Q: What is the starting design, and how does it sit on its target?
The target, a DUF6876 domain-containing protein from Flavobacteriaceae: MTGTRYTDGLKFLANTAECYWLITDTSIIAKNLMDRSSFITIDFKRLLVEIQDSTGYEAEIVYGDDNDNILESYRYRVTDFPLDEIRLFFINDTLMLPNEY
The starting minibinder, 85 residues long: RFYKLSERSARFLRAMLDKIIDSDDEDEATEQLNFFLSIFANQGLLELLEEELGEEFNDSGKYSEEEYKKIVDAVKKVLDELESQ

The two are predicted to dock like this:
Amino acid sequence: MTGTRYTDGLKFLANTAECYWLITDTSIIAKNLMDRSSFITIDFKRLLVEIQDSTGYEAEIVYGDDNDNILESYRYRVTDFPLDEIRLFFINDTLMLPNEY
Amino acid sequence: RFYKLSERSARFLRAMLDKIIDSDDEDEATEQLNFFLSIFANQGLLELLEEELGEEFNDSGKYSEEEYKKIVDAVKKVLDELESQ
Repeated sequence: MTGTRYTDGLKFLANTAECYWLITDTSIIAKNLMDRSSFITIDFKRLLVEIQDSTGYEAEIVYGDDNDNILESYRYRVTDFPLDEIRLFFINDTLMLPNEY
Repeated sequence: RFYKLSERSARFLRAMLDKIIDSDDEDEATEQLNFFLSIFANQGLLELLEEELGEEFNDSGKYSEEEYKKIVDAVKKVLDELESQ
């Protein structure tokens, strides 16, 4: 892990879901967005099956600020993340679950 | 109020819960339950949990043996209901 900071709750999730790739990817991108906002929201969602079939992407991650503005979004062709959606926060150089803030 | 959780997500949450309740360490199991409940709430399922408990859920972080069992049983029932849809 290249200097990624995250909470114990996310460590528990990452170990159980084997999703450290999610933590790494979202931390790197959110860190690059900190010059635009000190508070980054991160929303992972599996795409609807119809959209998956037509585009070949399984999921999308949307990065926002604390005013509901979309900053960036990325689609993922393949993901084995077991949940259909999850929201994370990136604050003070740390990735966390919303209720850990 | 219509809640849907995919079979994959429901199986994952059950597996996570099962790992927690198999722990030999009561303090560790309580800490992990609190992490689990944070994830459960993130999934929008807290209101269903409160309906099963019959009360508002106050996250104290510490549970009596009786409270722990009630919470675990309520989570299982929520997952059962979502999977039986």

A: Every structure and outcome here is a model's prediction, with no experiment behind it. The binder's first helix lays Phe12, Leu13, Met16 and Ile20 over a largely nonpolar target patch of Phe12, Leu13, Thr16, Ala17, Pro82 and Leu83. Nearby, binder Ser6 and Ser9 hydrogen-bond to target Asp84. From the second helix, Phe35 and Ile39 join the packing, while Ser38, Asn42 and Gln43 make hydrogen bonds. All mutations are in the binder.

Q: What does p.Ala15Lys/p.Ser38Gly do?

A: This variant is more likely to bind, by the model, and becomes the incumbent. Binder position 15 has no steady target contact before or after, and Gly38 only grazes target Asn99, to which the serine hydrogen-bonded. That bond seems dispensable, but the contacts don't explain the gain, and neither mutation can be credited alone.

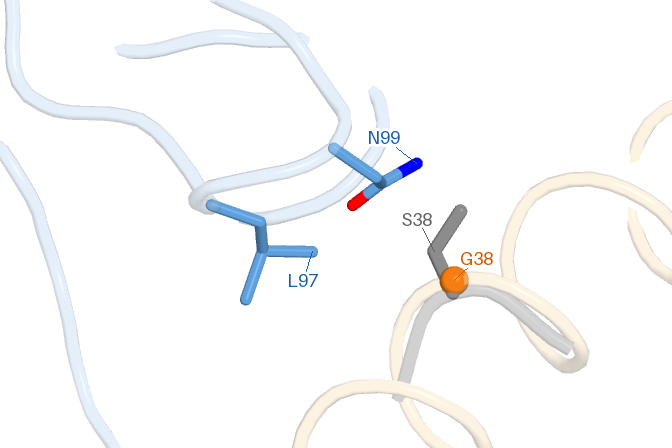
The site of p.Ser38Gly, with the old side chain in gray, the new residue in orange, and target Leu97 and Asn99 in blue. Here and below, any dashes link polar atoms that lie close in one sampled model; a bond that most other predictions lack is treated as absent in the text.

Q: How about p.Gln43Phe?

A: It is predicted to be harmful. Binder Gln43 packs against target Leu83 and hydrogen-bonds to the Glu85 backbone; the ring touches both but cannot make that bond. Binder Phe35 and Ile39 also lose some packing, while Lys15 and Lys19 gain contacts, so the cost may come from a wider shift.

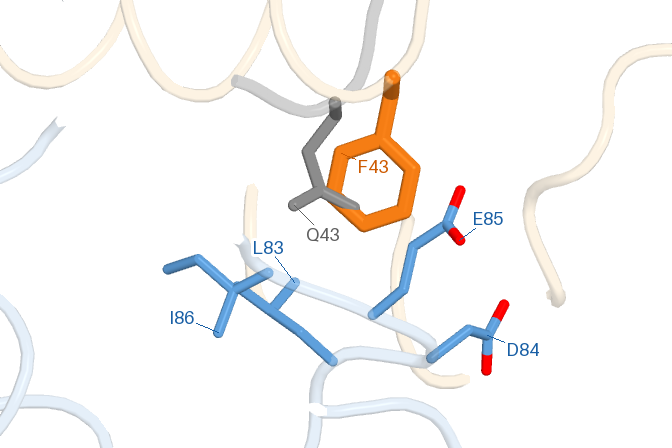
A view of p.Gln43Phe beside target Leu83, Asp84, Glu85 and Ile86.

Q: And p.Asn42Met/p.Gln43Ile?

A: The score is about level, so the incumbent stays. Both binder positions give up hydrogen bonds to the backbone of a target strand. Met42 instead lies against target Ile86, Arg87 and Leu97, and Ile43 against Glu85. Nonpolar contact may roughly repay the lost bonds.

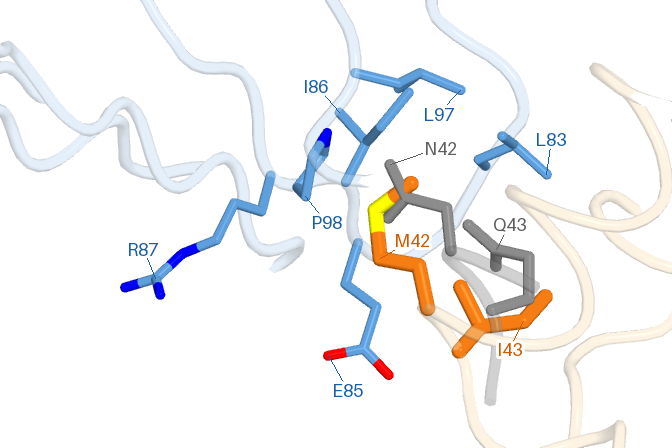
The mutations p.Asn42Met/p.Gln43Ile, shown with target Glu85, Ile86, Arg87 and Leu97.

Q: What happens with p.Asn42Gln?

A: It is predicted to boost binding and is carried forward. Longer by a methylene, binder Gln42 keeps the hydrogen bond to the target Arg87 backbone and adds packing on Ile86 and Arg87. That combination probably explains the gain. Binder Lys15 and Lys19 also reach target Thr16 and Phe12, respectively, but they do so in the two preceding variants too.

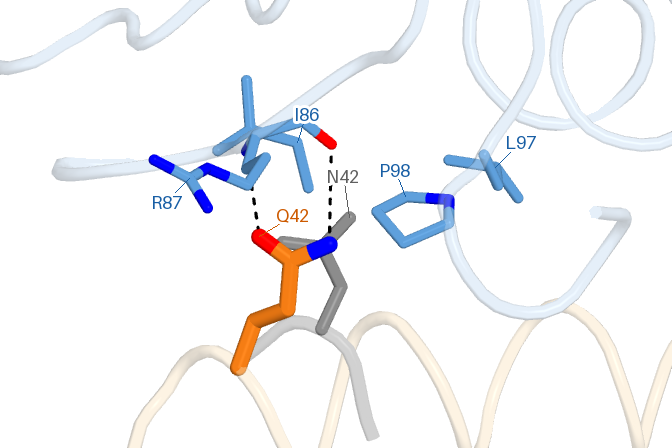
Target Ile86, Arg87, Leu97 and Pro98 around p.Asn42Gln.

Q: What about p.Ser9Glu?

A: Predicted binding hardly moves, and the incumbent stands. Binder Ser9 hydrogen-bonds to the target's Pro82 and Asp84 backbone and the Asp84 side chain. Glutamate keeps the Asp84 backbone bond but brings like charges together, and binder Ser6 loses its hold on Asp84. Extra packing by binder Phe35 may compensate.

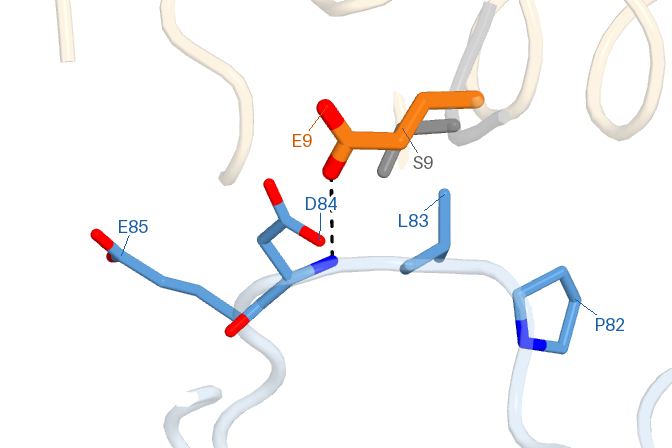
The mutation p.Ser9Glu next to target Pro82, Leu83 and Asp84.

Q: How does p.Glu7Lys/p.Phe35Thr fare?

A: Superior by the score, it becomes the incumbent. Binder position 7 makes no steady target contact either way. Thr35 still rests on target Gly9 and Phe12, without the ring's contacts to Asp8 and Glu100. A smaller side chain may fit better beside those acids, or Lys7 may suit an acidic target from a distance; their effects aren't separated.

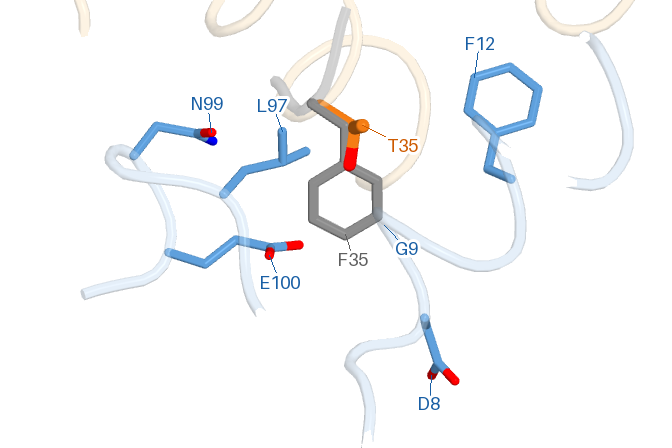
A close-up of p.Phe35Thr with target Asp8, Gly9, Phe12 and Glu100.

Q: What comes of p.Arg8Leu/p.Ile39Met?

A: The pair is predicted to diminish binding and is dropped. Leu8 removes the binder's positive charge near target Arg46, but scarcely reaches Pro82, where arginine packs. Met39 keeps isoleucine's contacts with target Leu13 and Leu97 but misses Ile86. Either loss of packing could be responsible.

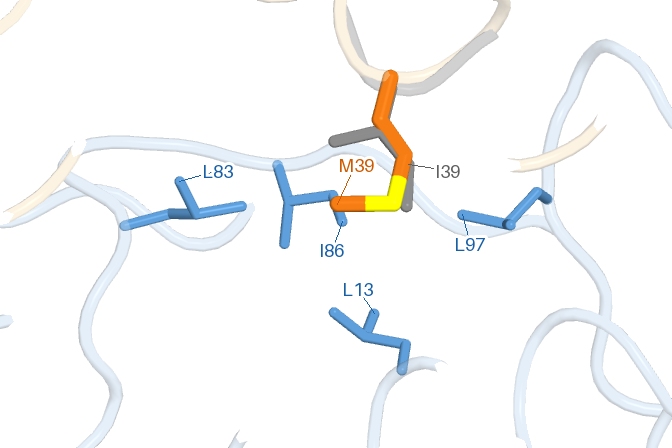
The mutation p.Ile39Met among target Leu13, Leu83, Ile86 and Leu97.

Q: And p.Lys4His/p.Ser9Ala?

A: These are predicted to be harmless, though not helpful, so the incumbent remains. Binder Lys4 only brushes target Asp84, and histidine has no steady contact. Ala9 still packs on target Leu83 but lacks all of serine's hydrogen bonds, which again look less important than the structure suggests.

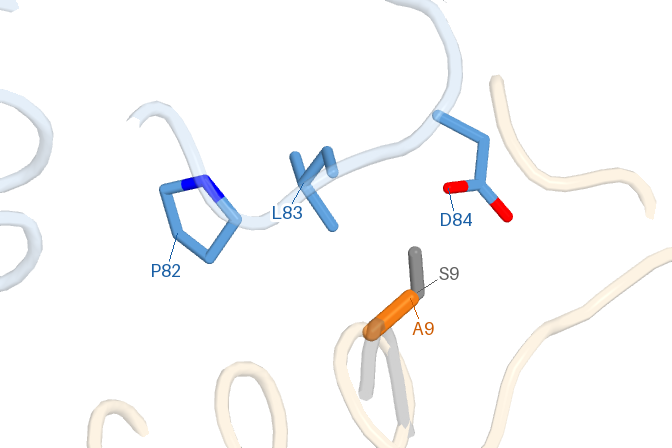
Target Pro82, Leu83 and Asp84 beside p.Ser9Ala.

Q: What does the model make of p.Phe12Leu/p.Leu17Phe?

A: It rates them about even with the incumbent, which stays. Binder Leu12 covers target Thr16, Ala17, Pro82 and Leu83 as phenylalanine does, but no longer reaches target Leu13. Binder position 17 has no steady target contact in either form. A sizeable aliphatic side chain apparently can do most of the ring's job.

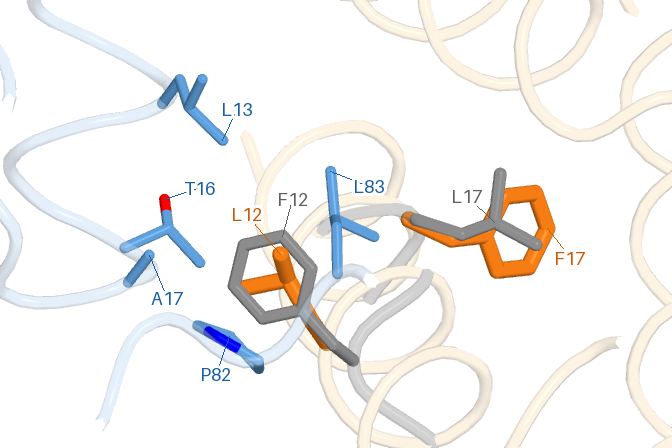
The mutations p.Phe12Leu/p.Leu17Phe, with target Leu13, Thr16, Ala17, Pro82 and Leu83.

Q: How about p.Gly38Gln/p.Gln43Asn?

A: This variant is less likely to bind, by the model, and is set aside. Binder Gln38 packs against target Asn99, but the shorter Asn43 loses the hydrogen bond to the target Glu85 backbone and makes only glancing contact. Binder Ile39 also trades target Leu97 for Leu83. Poor reach at 43 or extra bulk at 38 could be the cause.

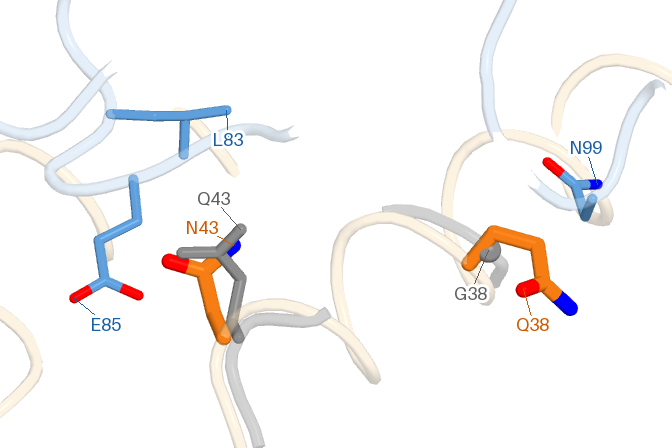
A view of p.Gly38Gln/p.Gln43Asn with target Leu83, Glu85 and Asn99.

Q: What about p.Phe12Ala?

A: It is inferior by the score and isn't kept. Of the target patch that the ring covers, binder Ala12 touches only Pro82, and binder Lys15 and Lys19 lose some packing too. As a lone mutation, it points directly to a need for nonpolar bulk here.

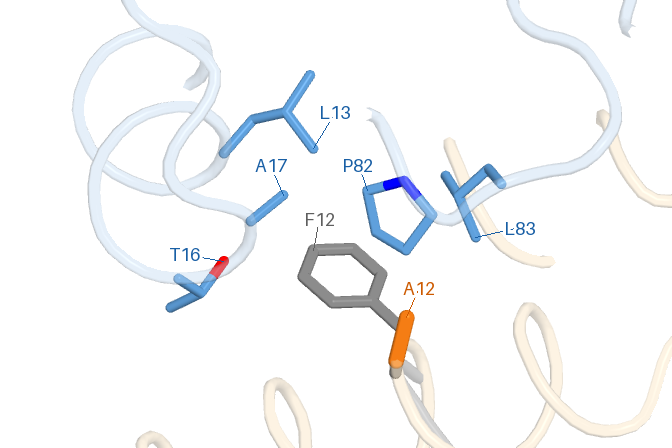
The mutation p.Phe12Ala facing target Leu13, Thr16, Ala17, Pro82 and Leu83.

Q: And p.Phe12Val/p.Met16Glu?

A: Predicted binding falls sharply, and the incumbent stays. The model cannot place this binder with confidence, so there are no new contacts to read. Valine shrinks binder position 12, while glutamate puts a charge where Met16 packs on target Phe12, Leu13 and Thr16. Together they plausibly undo the hydrophobic center.

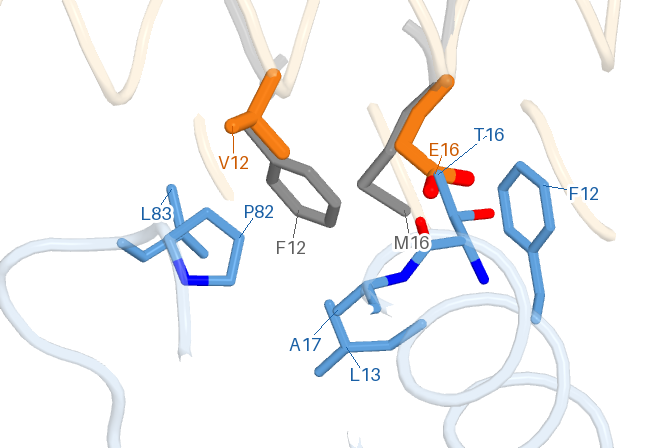
The variant p.Phe12Val/p.Met16Glu laid onto the earlier design's pose, with target Phe12, Leu13, Thr16 and Leu83.

Q: What does p.Ser6Ala/p.Lys15Arg do?

A: By the model it is about as likely to bind, and the incumbent is retained. Binder Ala6 loses serine's hydrogen bonds to target Asp84. Arg15 keeps lysine's bond to the target Thr16 backbone, though not its packing. The bonds to Asp84 once more appear expendable.

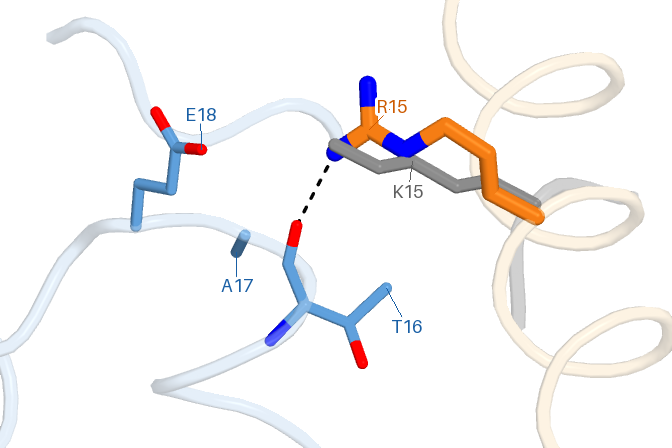
The mutation p.Lys15Arg near target Thr16, Ala17 and Glu18.

Q: How does p.Phe12Asp/p.Ile39Ala fare?

A: It is predicted to be very harmful and is discarded. No reliable binding arrangement emerges. Binder Asp12 would bring a charge onto the nonpolar patch, and Ala39 is probably too short to span target Leu13, Ile86 and Leu97 as isoleucine does. How the loss divides between them is unknown.

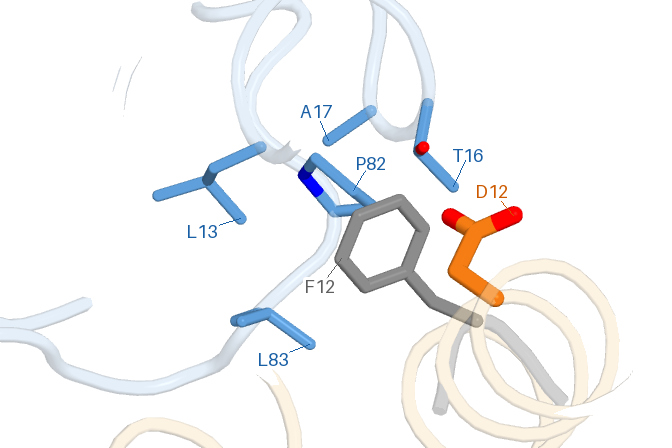
A close-up of p.Phe12Asp with target Leu13, Thr16, Ala17, Pro82 and Leu83.

Q: What about p.Met16Ser/p.Thr35Ile?

A: The model expects diminished binding, so the incumbent holds. Binder Ser16 touches target Phe12 but loses methionine's reach to Leu13 and Thr16, and binder Lys15 and Lys19 lose packing as well. Ile35 adds contact with target Asp8. The thinner cover at 16 is a plausible cause, though Ile35 may contribute.

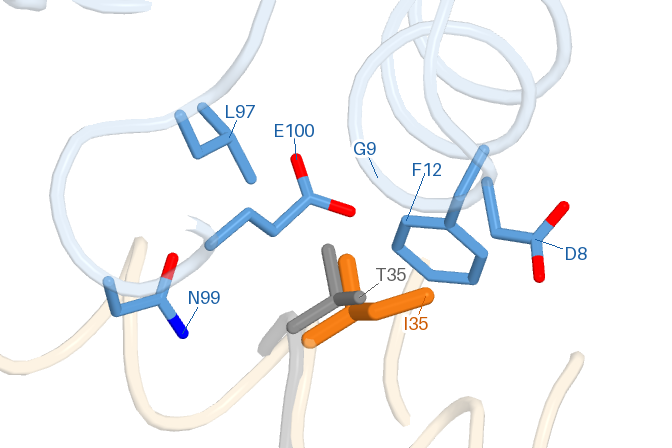
Target Asp8, Gly9 and Phe12 around p.Thr35Ile.

Q: And p.Gln43Phe on this incumbent?

A: Here it is predicted to be harmless, without any gain, and isn't adopted. The ring again swaps a hydrogen bond to the target Glu85 backbone for packing on Leu83 and Glu85, but this time other contacts stay put. The binder now has Lys7, Thr35 and Gln42, so the earlier penalty seems to depend on the surrounding sequence.

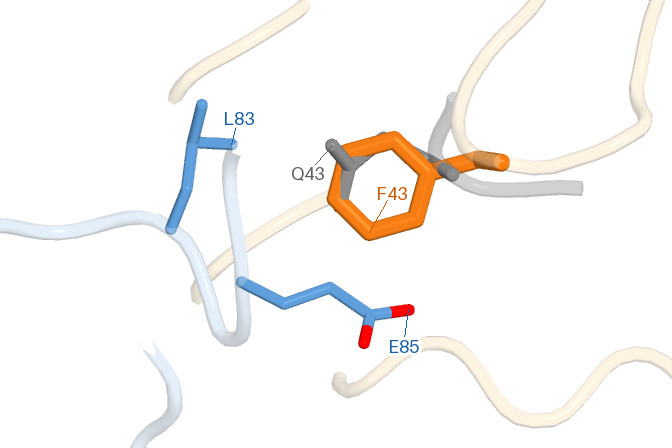
The mutation p.Gln43Phe against target Leu83 and Glu85.

Q: Which design is best overall?

A: The one carrying p.Glu7Lys/p.Ala15Lys/p.Phe35Thr/p.Ser38Gly/p.Asn42Gln. By the model it is far more likely to bind than the start, and its predicted interface is confident.
Its sequence: RFYKLSKRSARFLRKMLDKIIDSDDEDEATEQLNTFLGIFAQQGLLELLEEELGEEFNDSGKYSEEEYKKIVDAVKKVLDELESQ

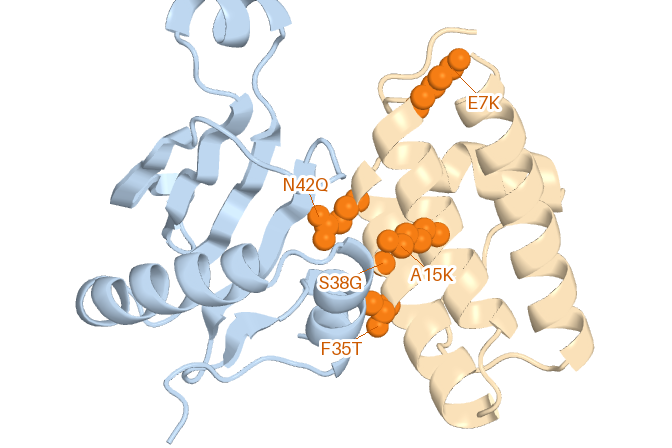
The whole final complex, with the target pale blue, the binder pale orange and the side chains that differ from the start as orange spheres.

Q: So what does this target want from a binder?

A: The predictions favor a well-filled hydrophobic center. Binder position 12 needs a large nonpolar side chain, phenylalanine or perhaps leucine, over target Thr16, Ala17, Pro82 and Leu83. Met16 against target Phe12 and Leu13, and Ile39 against target Leu13, Ile86 and Leu97, appear to support it, though each is changed only alongside another mutation.

At the edge, the model prefers glutamine at binder position 42, which both packs on target Arg87 and bonds to its backbone. Binder position 43 takes glutamine or, depending on context, a bulky nonpolar residue. The small Thr35 and Gly38, with Lys7 and Lys15, belong to favored pairs, while the hydrogen bonds of binder Ser6 and Ser9 look optional. Above all, the predictions argue against very small or acidic side chains at the hydrophobic center.